# An antibody Fv against an unannotated freshwater protein

The target was an unannotated protein from a freshwater metagenome.

Target sequence: MISQTPAGLVSAPKGSAITLVVSKGSKFVFIPNVYSIETTKATAALKDLGLKVKIRSIGKKSVKYVTNVSPKVGAKVLRGTVVTITVG

Starting Fv, with heavy (HC) and light (LC) chains each numbered sequentially: VH: EVQLVESGGGLVQPKGSLKLSCAASGFTIRKYEMNWVRQAPGKGLEWVARIAPDFFGGATYYADSVKDRFTISRDDSQSMLYLQMNNLKTEDTAMYYCVRGPGNLFKPGTGRPLEYWGQGTLVTVSA VL: DIQMTQSTSSLSASLGDRVTISCRASQDVNKNLNWYQQKPDGTVKVLIYYASKLQSGVPSRFSGSGSGTDYSLTISNLEQEDIATYFCQQTLIPPWTFGGGTKLEIK

Predicted complex (target, then binder):
Amino acid sequence: MISQTPAGLVSAPKGSAITLVVSKGSKFVFIPNVYSIETTKATAALKDLGLKVKIRSIGKKSVKYVTNVSPKVGAKVLRGTVVTITVG
Amino acid sequence: EVQLVESGGGLVQPKGSLKLSCAASGFTIRKYEMNWVRQAPGKGLEWVARIAPDFFGGATYYADSVKDRFTISRDDSQSMLYLQMNNLKTEDTAMYYCVRGPGNLFKPGTGRPLEYWGQGTLVTVSA
Amino acid sequence: DIQMTQSTSSLSASLGDRVTISCRASQDVNKNLNWYQQKPDGTVKVLIYYASKLQSGVPSRFSGSGSGTDYSLTISNLEQEDIATYFCQQTLIPPWTFGGGTKLEIK
Repeated sequence: MISQTPAGLVSAPKGSAITLVVSKGSKFVFIPNVYSIETTKATAALKDLGLKVKIRSIGKKSVKYVTNVSPKVGAKVLRGTVVTITVG
Repeated sequence: EVQLVESGGGLVQPKGSLKLSCAASGFTIRKYEMNWVRQAPGKGLEWVARIAPDFFGGATYYADSVKDRFTISRDDSQSMLYLQMNNLKTEDTAMYYCVRGPGNLFKPGTGRPLEYWGQGTLVTVSA
Repeated sequence: DIQMTQSTSSLSASLGDRVTISCRASQDVNKNLNWYQQKPDGTVKVLIYYASKLQSGVPSRFSGSGSGTDYSLTISNLEQEDIATYFCQQTLIPPWTFGGGTKLEIK
């Protein structure tokens, strides 16, 4: 069964040398440092890494910047993890 | 080794224009936050402009005092950072520093230190 | 904008002294605060980042502390080479403002 749970640590290229195995080394991503980045640019960068984004908006300014990110910068998370950015 | 060398400063009249250059070596410029910081004679440091790494689309940021008059840009193939300054005012008189910020996008708790500073180029805006 | 205030603009101390330089932000910066040293010849280097982390190559007699709106830089066992102006800077949101600086002189 493991033939599919491409755990990443086990180099068992069960079939698609790099393919079938969606775990082809991309199962995890690290949270990038999006602090002080404008909301739309931060969101785009996170989505390009395969993460989902939740935005908490504070204040009335039309242009907002990331003041907090959760999980923390540098955390190792699964692709598809929801990252919450607070913008103000 | 990292080096930042500014040039293009000089004497200019109010409402004039000037373009500053910064030659960067020892690193890949597009991967780092690049900044201009200035210091008027006898005064403190003032952040002026930033261009973000490619990872963030090269987004640009400006201090309110220079917004709409200054443009930060870079040429990745020539490893150059620029500051186009238009409609200059006497209060723009300062030493202008080219400054490299962080390139490590995954280091937690970085605080974004301005780690490498050039020697500066002097801009004097005087009637 | 976040205002950064260094209430002491200049300070004199003796070699070997311990001094503390303060910095106050107009709002919580959550330790997004750095300290810089500008030597008399104009050269600038970062000493402390993220409120308390020592930059590589900086002597351990420099330390930073604080949270929220109140931060400080402490220099222990002052040496002649510490003659400089010290600036704090918040890095939470743009503009990334500096404090006005504290000039340190040694008697």

None of these antibodies was made or assayed; all structures and outcomes are computed predictions.

## HC F55G

HC Phe55, in CDR-H2, rested against target Pro32, Ala45 and Leu49, and F55G removed its side chain. The mutant ranked lower than the starting design, which remained the template, the best design so far. No reliable binding pose emerged, perhaps because glycine left this nonpolar patch uncovered and loosened the loop.

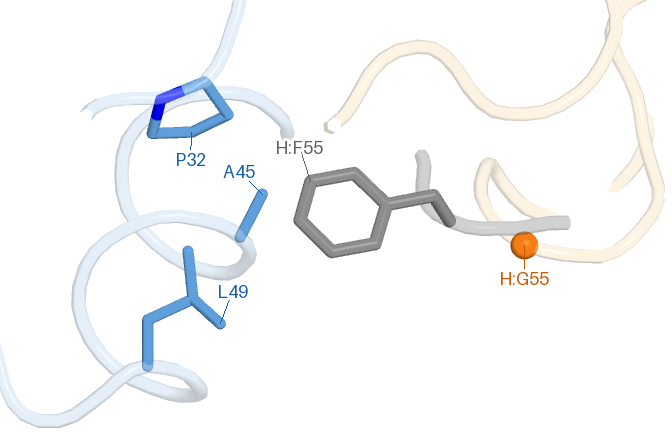
HC F55G beside target Pro32, Ala45 and Leu49, with the old side chain in gray, the new residue in orange and the target in blue. Throughout, dashed lines are the polar contacts of just the one model drawn; some don't hold up in repeat predictions, and the text doesn't count them.

## LC P94L

P94L put leucine in place of the CDR-L3 proline that lay against target Tyr65. This mutant underperformed in silico and was dropped. Its placement on the target was uncertain, but proline both stiffens a loop and stacks well on aromatic rings, and leucine may have sacrificed either advantage.

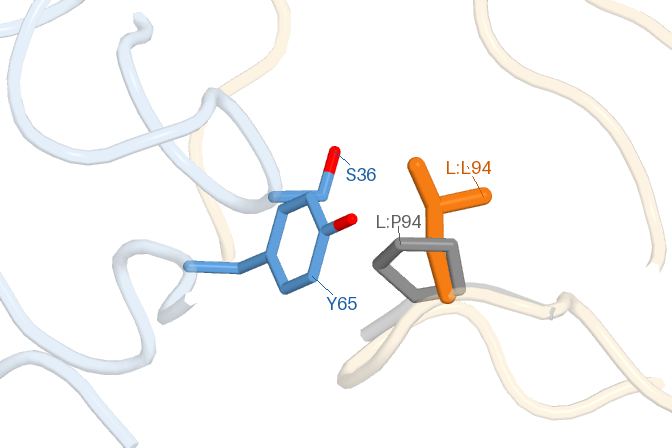
LC P94L laid onto the template's pose, with target Ser36 and Tyr65.

## HC F55M

F55M substituted a flexible thioether chain for the HC ring touching target Pro32, Ala45 and Leu49. The ranking was essentially unchanged, and the template stayed. Methionine reached Pro32 and Leu49 but not Ala45. The LC Thr91 backbone gained a hydrogen bond to target Ser36, while HC Ala59 left target Lys41. Aromaticity thus seemed dispensable at this position.

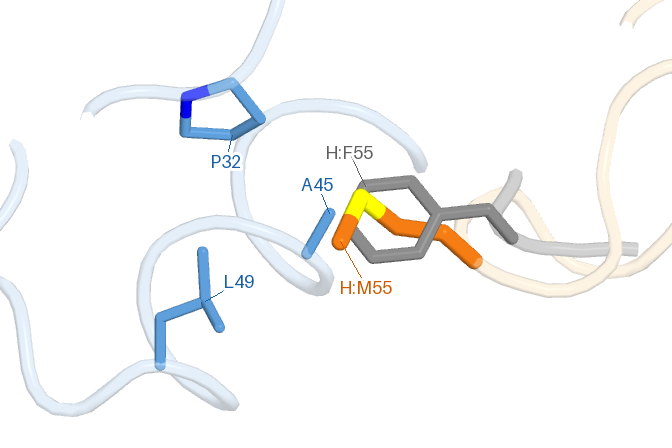
HC F55M with target Pro32, Ala45 and Leu49.

## HC G57Q and LC W96F

G57Q added a side chain at a CDR-H2 position with no lasting target contact, and W96F shrank the CDR-L3 ring lying on target Ser36. The mutant was predicted to bind far more tightly and became the template.

HC Gln57 lay along target Lys41, in the helix, and hydrogen-bonded to it. LC Phe96 still met Ser36, and HC Pro108 reached target Val73. Glutamine plausibly suited lysine by pairing with both its ammonium group and its aliphatic stem, although the credit could not be divided between the mutations.

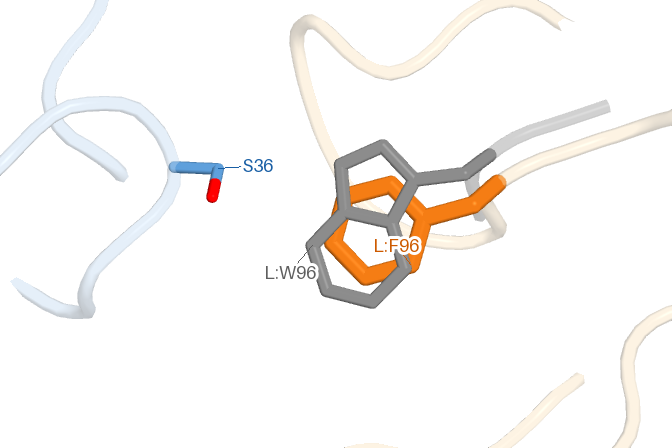
LC W96F with target Ser36.

## HC R112Y and LC L92F

HC Arg112, in CDR-H3, hydrogen-bonded to target Ser36 and the backbone of Asn33 and Tyr35, while LC Leu92, in CDR-L3, touched target Thr67. With R112Y and L92F, the mutant ranked far lower and was discarded.

HC Tyr112 found no stable partner, though LC Phe92 kept Thr67. The Fv shifted, gaining contacts at target Ser36 and Thr67 but losing others at Ile31 and Asn33. A phenol probably could not replace a guanidinium group, which can donate hydrogen bonds in several directions along a loop.

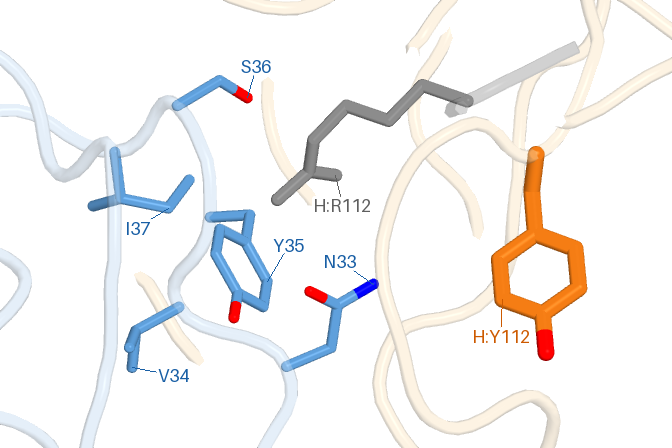
HC R112Y with target Asn33, Val34, Tyr35, Ser36 and Ile37.

## HC F55L and LC L92F

F55L shortened the HC side chain covering target Pro32, Ala45 and Leu49, and L92F enlarged the LC side chain on target Thr67. Much weaker binding was predicted, so the template stood.

HC Leu55 fell short of Leu49, while LC Phe92 stayed on Thr67. In an altered pose, HC Pro108 reached target Gly74, but HC Leu105 lost its backbone hydrogen bond with target Asn33, and HC Phe106 left target Ile31 and Pro32. This poorly compensated loosening of CDR-H3 may have contributed.

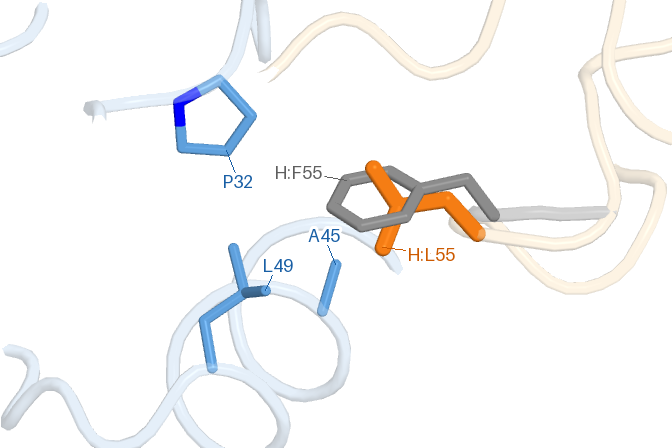
HC F55L with target Pro32, Ala45 and Leu49.

## HC Q57M and HC K107I

Q57M replaced the glutamine hydrogen-bonded to target Lys41, and K107I replaced a CDR-H3 lysine that only grazed target Asn33 and Val73. The pair was expected to hurt binding and was not kept. HC Met57 lay against Lys41 without the hydrogen bond, HC Ile107 merely brushed Val73, and HC Pro108 lost its hold on Val73. Either loss might have mattered.

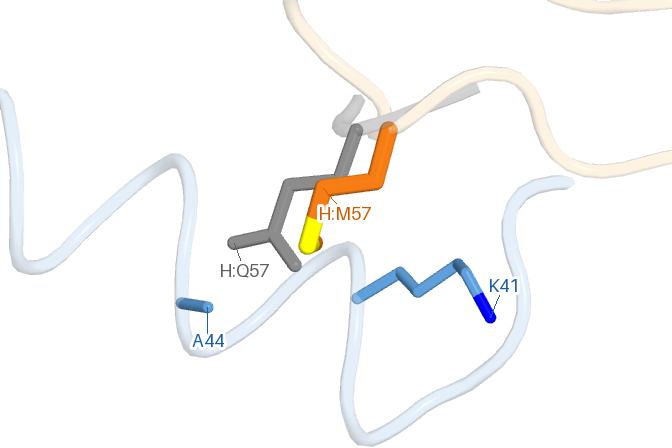
HC Q57M with target Lys41 and Ala44.

## HC F55L, HC F56E and HC K107S

F55L and F56E changed neighboring CDR-H2 rings, the first on target Pro32, Ala45 and Leu49, the second on Val34, Ile37 and Ala45. K107S shortened the HC lysine skirting target Asn33 and Val73. The mutant greatly underperformed the template in silico and was set aside. It gave no dependable pose. A carboxylate facing a nonpolar surface was the likeliest liability, given the cost of stripping away its water, but F56E was not tried alone.

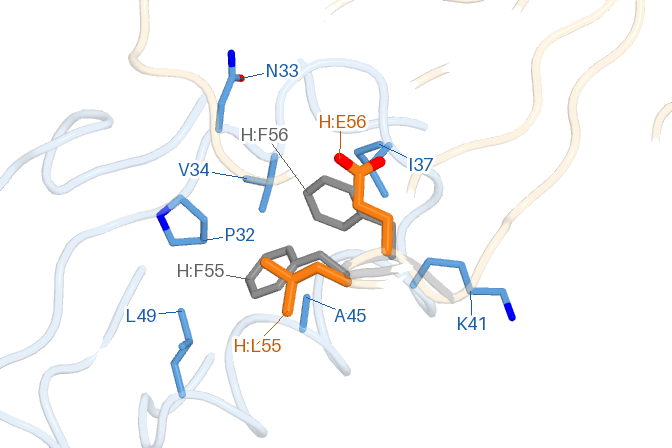
HC F55L and F56E laid onto the template's pose, with target Pro32, Val34, Ile37, Ala45 and Leu49 among the residues drawn.

## LC L92F

L92F, on its own this time, replaced the LC leucine touching target Thr67. The mutant ranked lower, leaving the template in place. LC Phe92 retained Thr67 and made a backbone hydrogen bond to target Ser36, but HC Gln57 lost its bond to target Lys41, possibly through a small readjustment around the ring. The steeper falls of the earlier pairs suggested that HC R112Y and F55L had each added a cost.

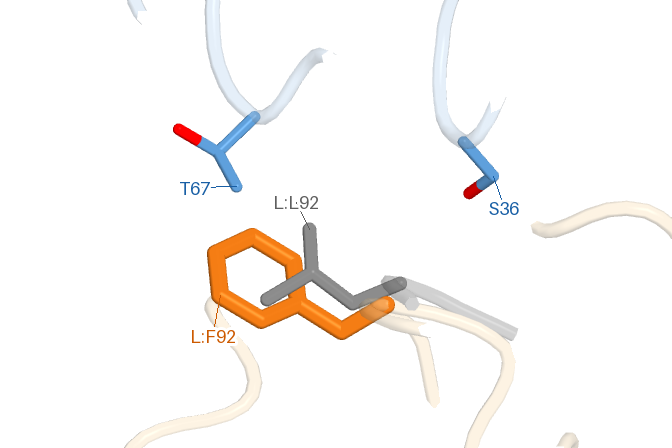
LC L92F with target Ser36 and Thr67.

## HC F55I, LC N32H and LC L92F

F55I replaced the HC ring on target Pro32, Ala45 and Leu49; N32H changed a CDR-L1 asparagine with no consistent partner; and L92F again altered the leucine on target Thr67. The combination outperformed the template in silico and replaced it.

The Fv settled differently, with LC His32 against target Tyr35, LC Phe92 on Thr67 and HC Ile55 only skimming Pro32 and Ala45. HC Thr110 engaged target Asn33 and Tyr35, and HC Tyr61 reached target Ile37. Meanwhile, HC Leu105 released Asn33, and HC Phe106 left target Phe30 and Ile31. The gains around Tyr35, whose ring can pair favorably with an imidazole, may have outweighed these losses, though no mutation could be credited individually.

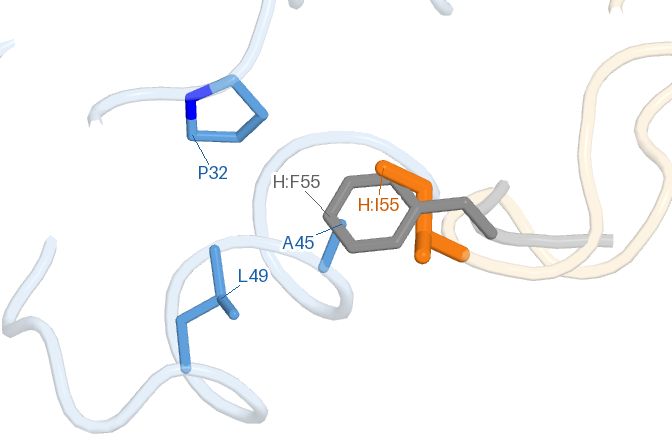
HC F55I with target Pro32, Ala45 and Leu49.

## HC T110I and LC F92H

HC Thr110, in CDR-H3, leaned on target Tyr35 and bonded through its backbone to Asn33, while LC Phe92 covered target Thr67. T110I with F92H was predicted to bind more weakly, and neither was retained. Both new side chains kept the old partners, but the bond to Asn33 disappeared. That loss or histidine's greater polarity might have contributed; the contacts did not settle the cause.

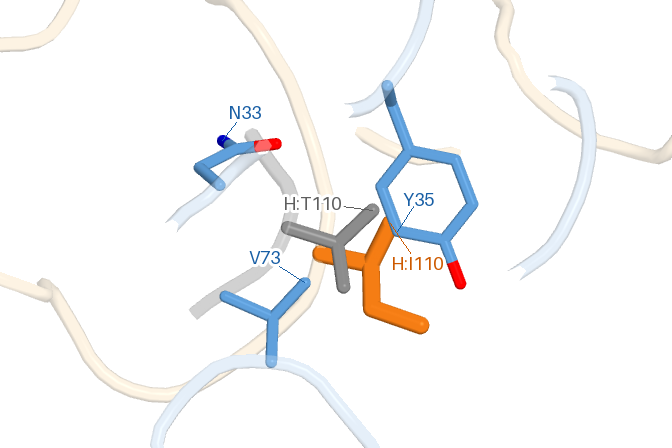
HC T110I with target Asn33, Tyr35 and Val73.

## HC F56Q, HC Q57T and LC P94Y

F56Q removed the HC ring on target Val34, Ile37 and Ala45, Q57T shortened the hydrogen-bond partner of target Lys41, and P94Y replaced the LC proline on target Tyr65. This mutant ranked far below the template and went no further. No trustworthy pose was obtained. Disturbing several contact points at once probably cost too much, and a polar residue at HC 56 had again accompanied a large decline.

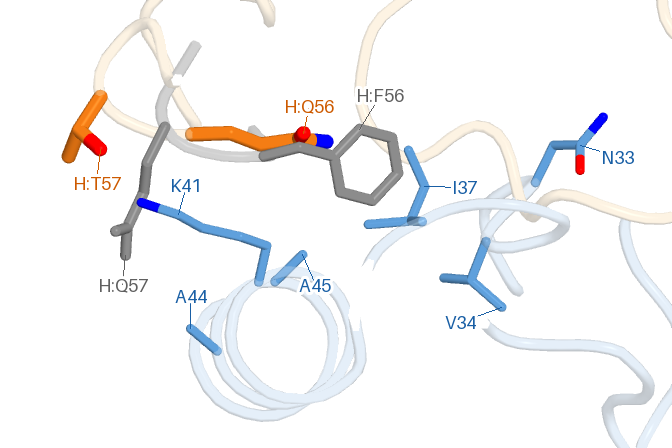
HC F56Q and Q57T laid onto the template's pose, with target Asn33, Val34, Ile37, Lys41, Ala44 and Ala45.

## HC T110P

T110P introduced proline where HC Thr110 touched target Tyr35 and made its backbone bond to Asn33. The mutation was expected to help binding and entered the template. Proline preserved both interactions and also reached target Val73, although LC Ile93 slipped off target Tyr65. Its nonpolar ring apparently served as a bridge between Tyr35 and Val73, which lie on separate loops.

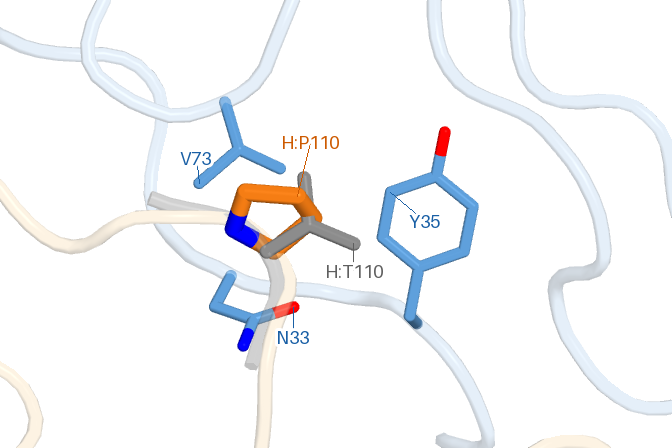
HC T110P with target Asn33, Tyr35 and Val73.

## HC P110M

P110M exchanged that proline, in contact with target Asn33, Tyr35 and Val73, for methionine. The mutant ranked about level with the template, so proline stayed. HC Met110 still spanned Tyr35 and Val73 but lacked the backbone bond to Asn33, and HC Pro108 picked up target Phe30. Nonpolar bridging therefore seemed more important than that bond or proline's rigidity.

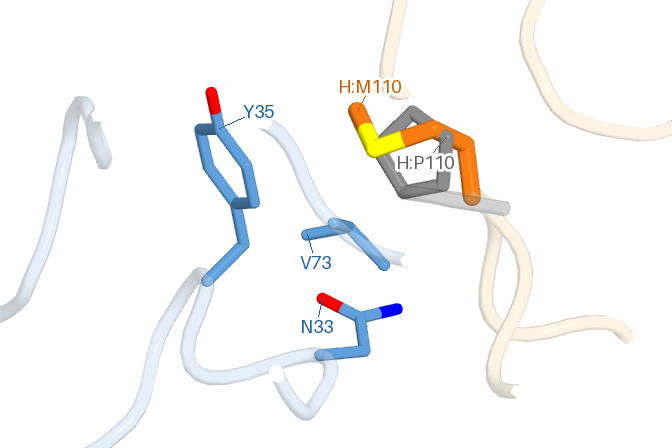
HC P110M with target Asn33, Tyr35 and Val73.

## HC I55F and LC F96W

I55F and F96W restored starting residues where HC Ile55 lightly touched target Pro32, Lys41 and Ala45 and LC Phe96 met target Ser36. The mutant was predicted to bind far more weakly and was not adopted.

HC Phe55 regained Pro32, Ala45 and Leu49, LC Trp96 kept Ser36, and HC Leu105 and Phe106 recovered earlier contacts. However, HC Gly109 and Arg112 lost hydrogen bonds to target Asn33 and Tyr35, respectively, and HC Pro110 left target Val73. The bulkier rings, singly or together, may have unseated this later stretch of CDR-H3.

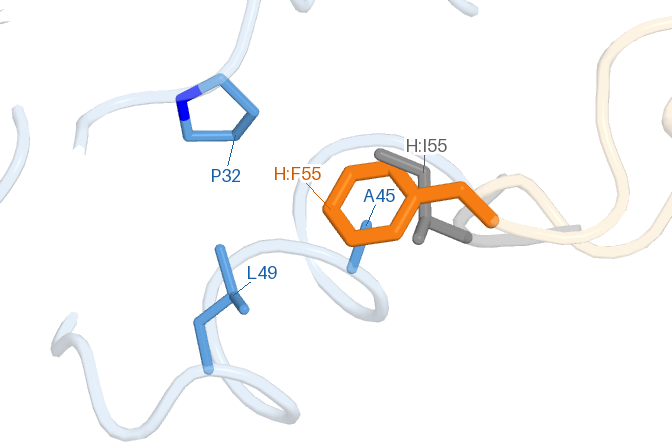
HC I55F with target Pro32, Ala45 and Leu49.

## HC I55F, HC Q57G and HC R112Y

I55F enlarged the HC residue grazing target Pro32, Lys41 and Ala45, Q57G removed the side chain on Lys41, and R112Y replaced the arginine bonded to target Asn33, Tyr35 and Ser36. In silico, the mutant underperformed by a wide margin, and the template held.

HC Phe55 covered its old patch, and HC Arg50, Leu105 and Phe106 gained contacts. Yet HC Gly57 disengaged, HC Tyr112 scarcely met the target, and HC Gly109 and Pro110 lost their bonds to Asn33, with Pro110 also leaving target Val73. The recovered contacts seemingly could not repay these losses.

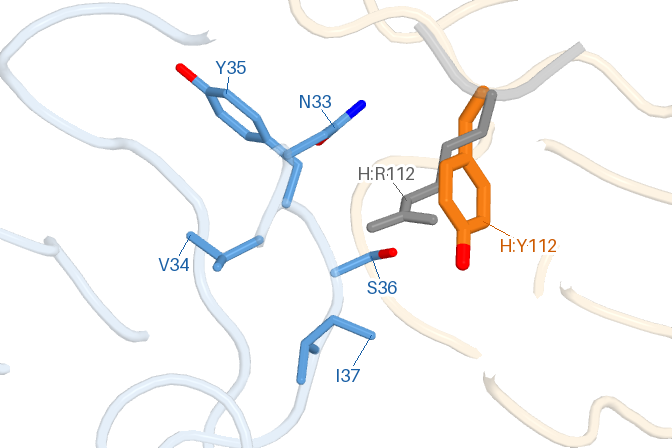
HC R112Y beside the target loop from Asn33 to Ile37.

## HC P110Q

P110Q placed an amide side chain where HC Pro110 bridged target Tyr35 and Val73 and bonded to Asn33. The mutant ranked lower, and proline was retained. Glutamine made only glancing contact with Asn33 and Val73, and HC Gly109 lost its bond to Asn33, though HC Phe106 regained target Pro32. Similar in length to methionine, glutamine was probably too polar to form the bridge.

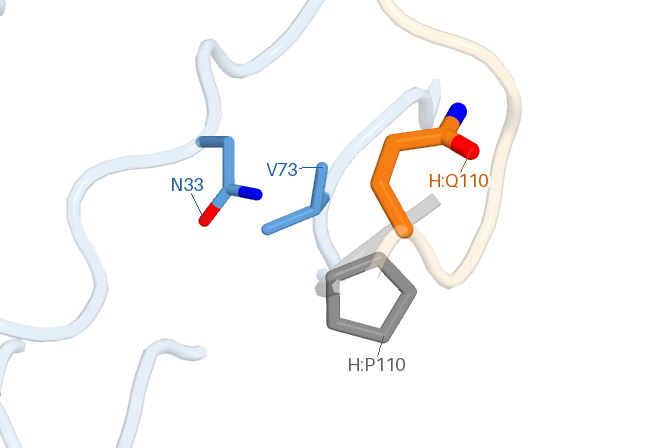
HC P110Q with target Asn33 and Val73, the template laid onto the mutant's pose.

## The overall best design

The last template carried HC F55I, G57Q and T110P with LC N32H, L92F and W96F. It ranked far higher than the starting Fv, and its interface was predicted with confidence.

Final sequence: VH: EVQLVESGGGLVQPKGSLKLSCAASGFTIRKYEMNWVRQAPGKGLEWVARIAPDIFQGATYYADSVKDRFTISRDDSQSMLYLQMNNLKTEDTAMYYCVRGPGNLFKPGPGRPLEYWGQGTLVTVSA VL: DIQMTQSTSSLSASLGDRVTISCRASQDVNKHLNWYQQKPDGTVKVLIYYASKLQSGVPSRFSGSGSGTDYSLTISNLEQEDIATYFCQQTFIPPFTFGGGTKLEIK

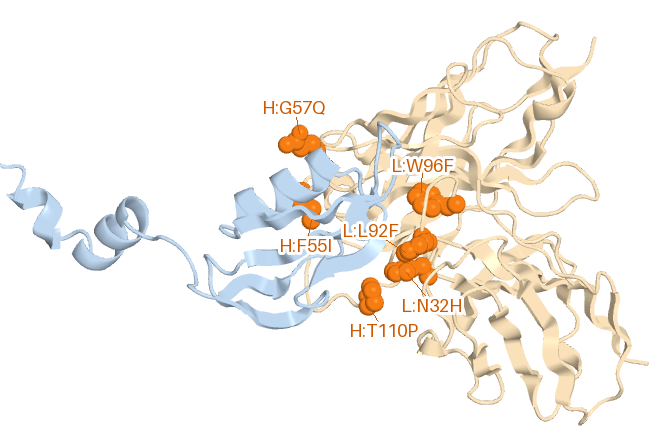
The final complex, with the target in pale blue, the Fv in pale orange and side chains that differ from the start as orange spheres.

## What the target wanted from a binder

The predictions favored a hydrogen-bonded grip on the target loop from Asn33 to Glu38, supplied by HC Arg112, Arg50, Tyr61 and the backbone of HC 109–111. Around it they favored nonpolar cover: HC Phe56 between that loop and the helix, proline or methionine at HC 110 across target Tyr35 and Val73, and LC Pro94 on target Tyr65. HC Gln57 on target Lys41, LC His32 on Tyr35 and LC Phe96 on target Ser36 were favored within combinations.

Other preferences depended on context. LC Phe92, on target Thr67, was expected to hurt alone but belonged to an improved combination. HC 55 needed no ring, though its nonpolar replacements fared unevenly.

The predictions argued against glycine at HC 55, glutamine at HC 110 and replacing LC Pro94. On the evidence of combined mutations, they also disfavored polar residues at HC 56, tyrosine at HC 112, and recovering contact with target Leu49 at the expense of the grip on Asn33 and Tyr35.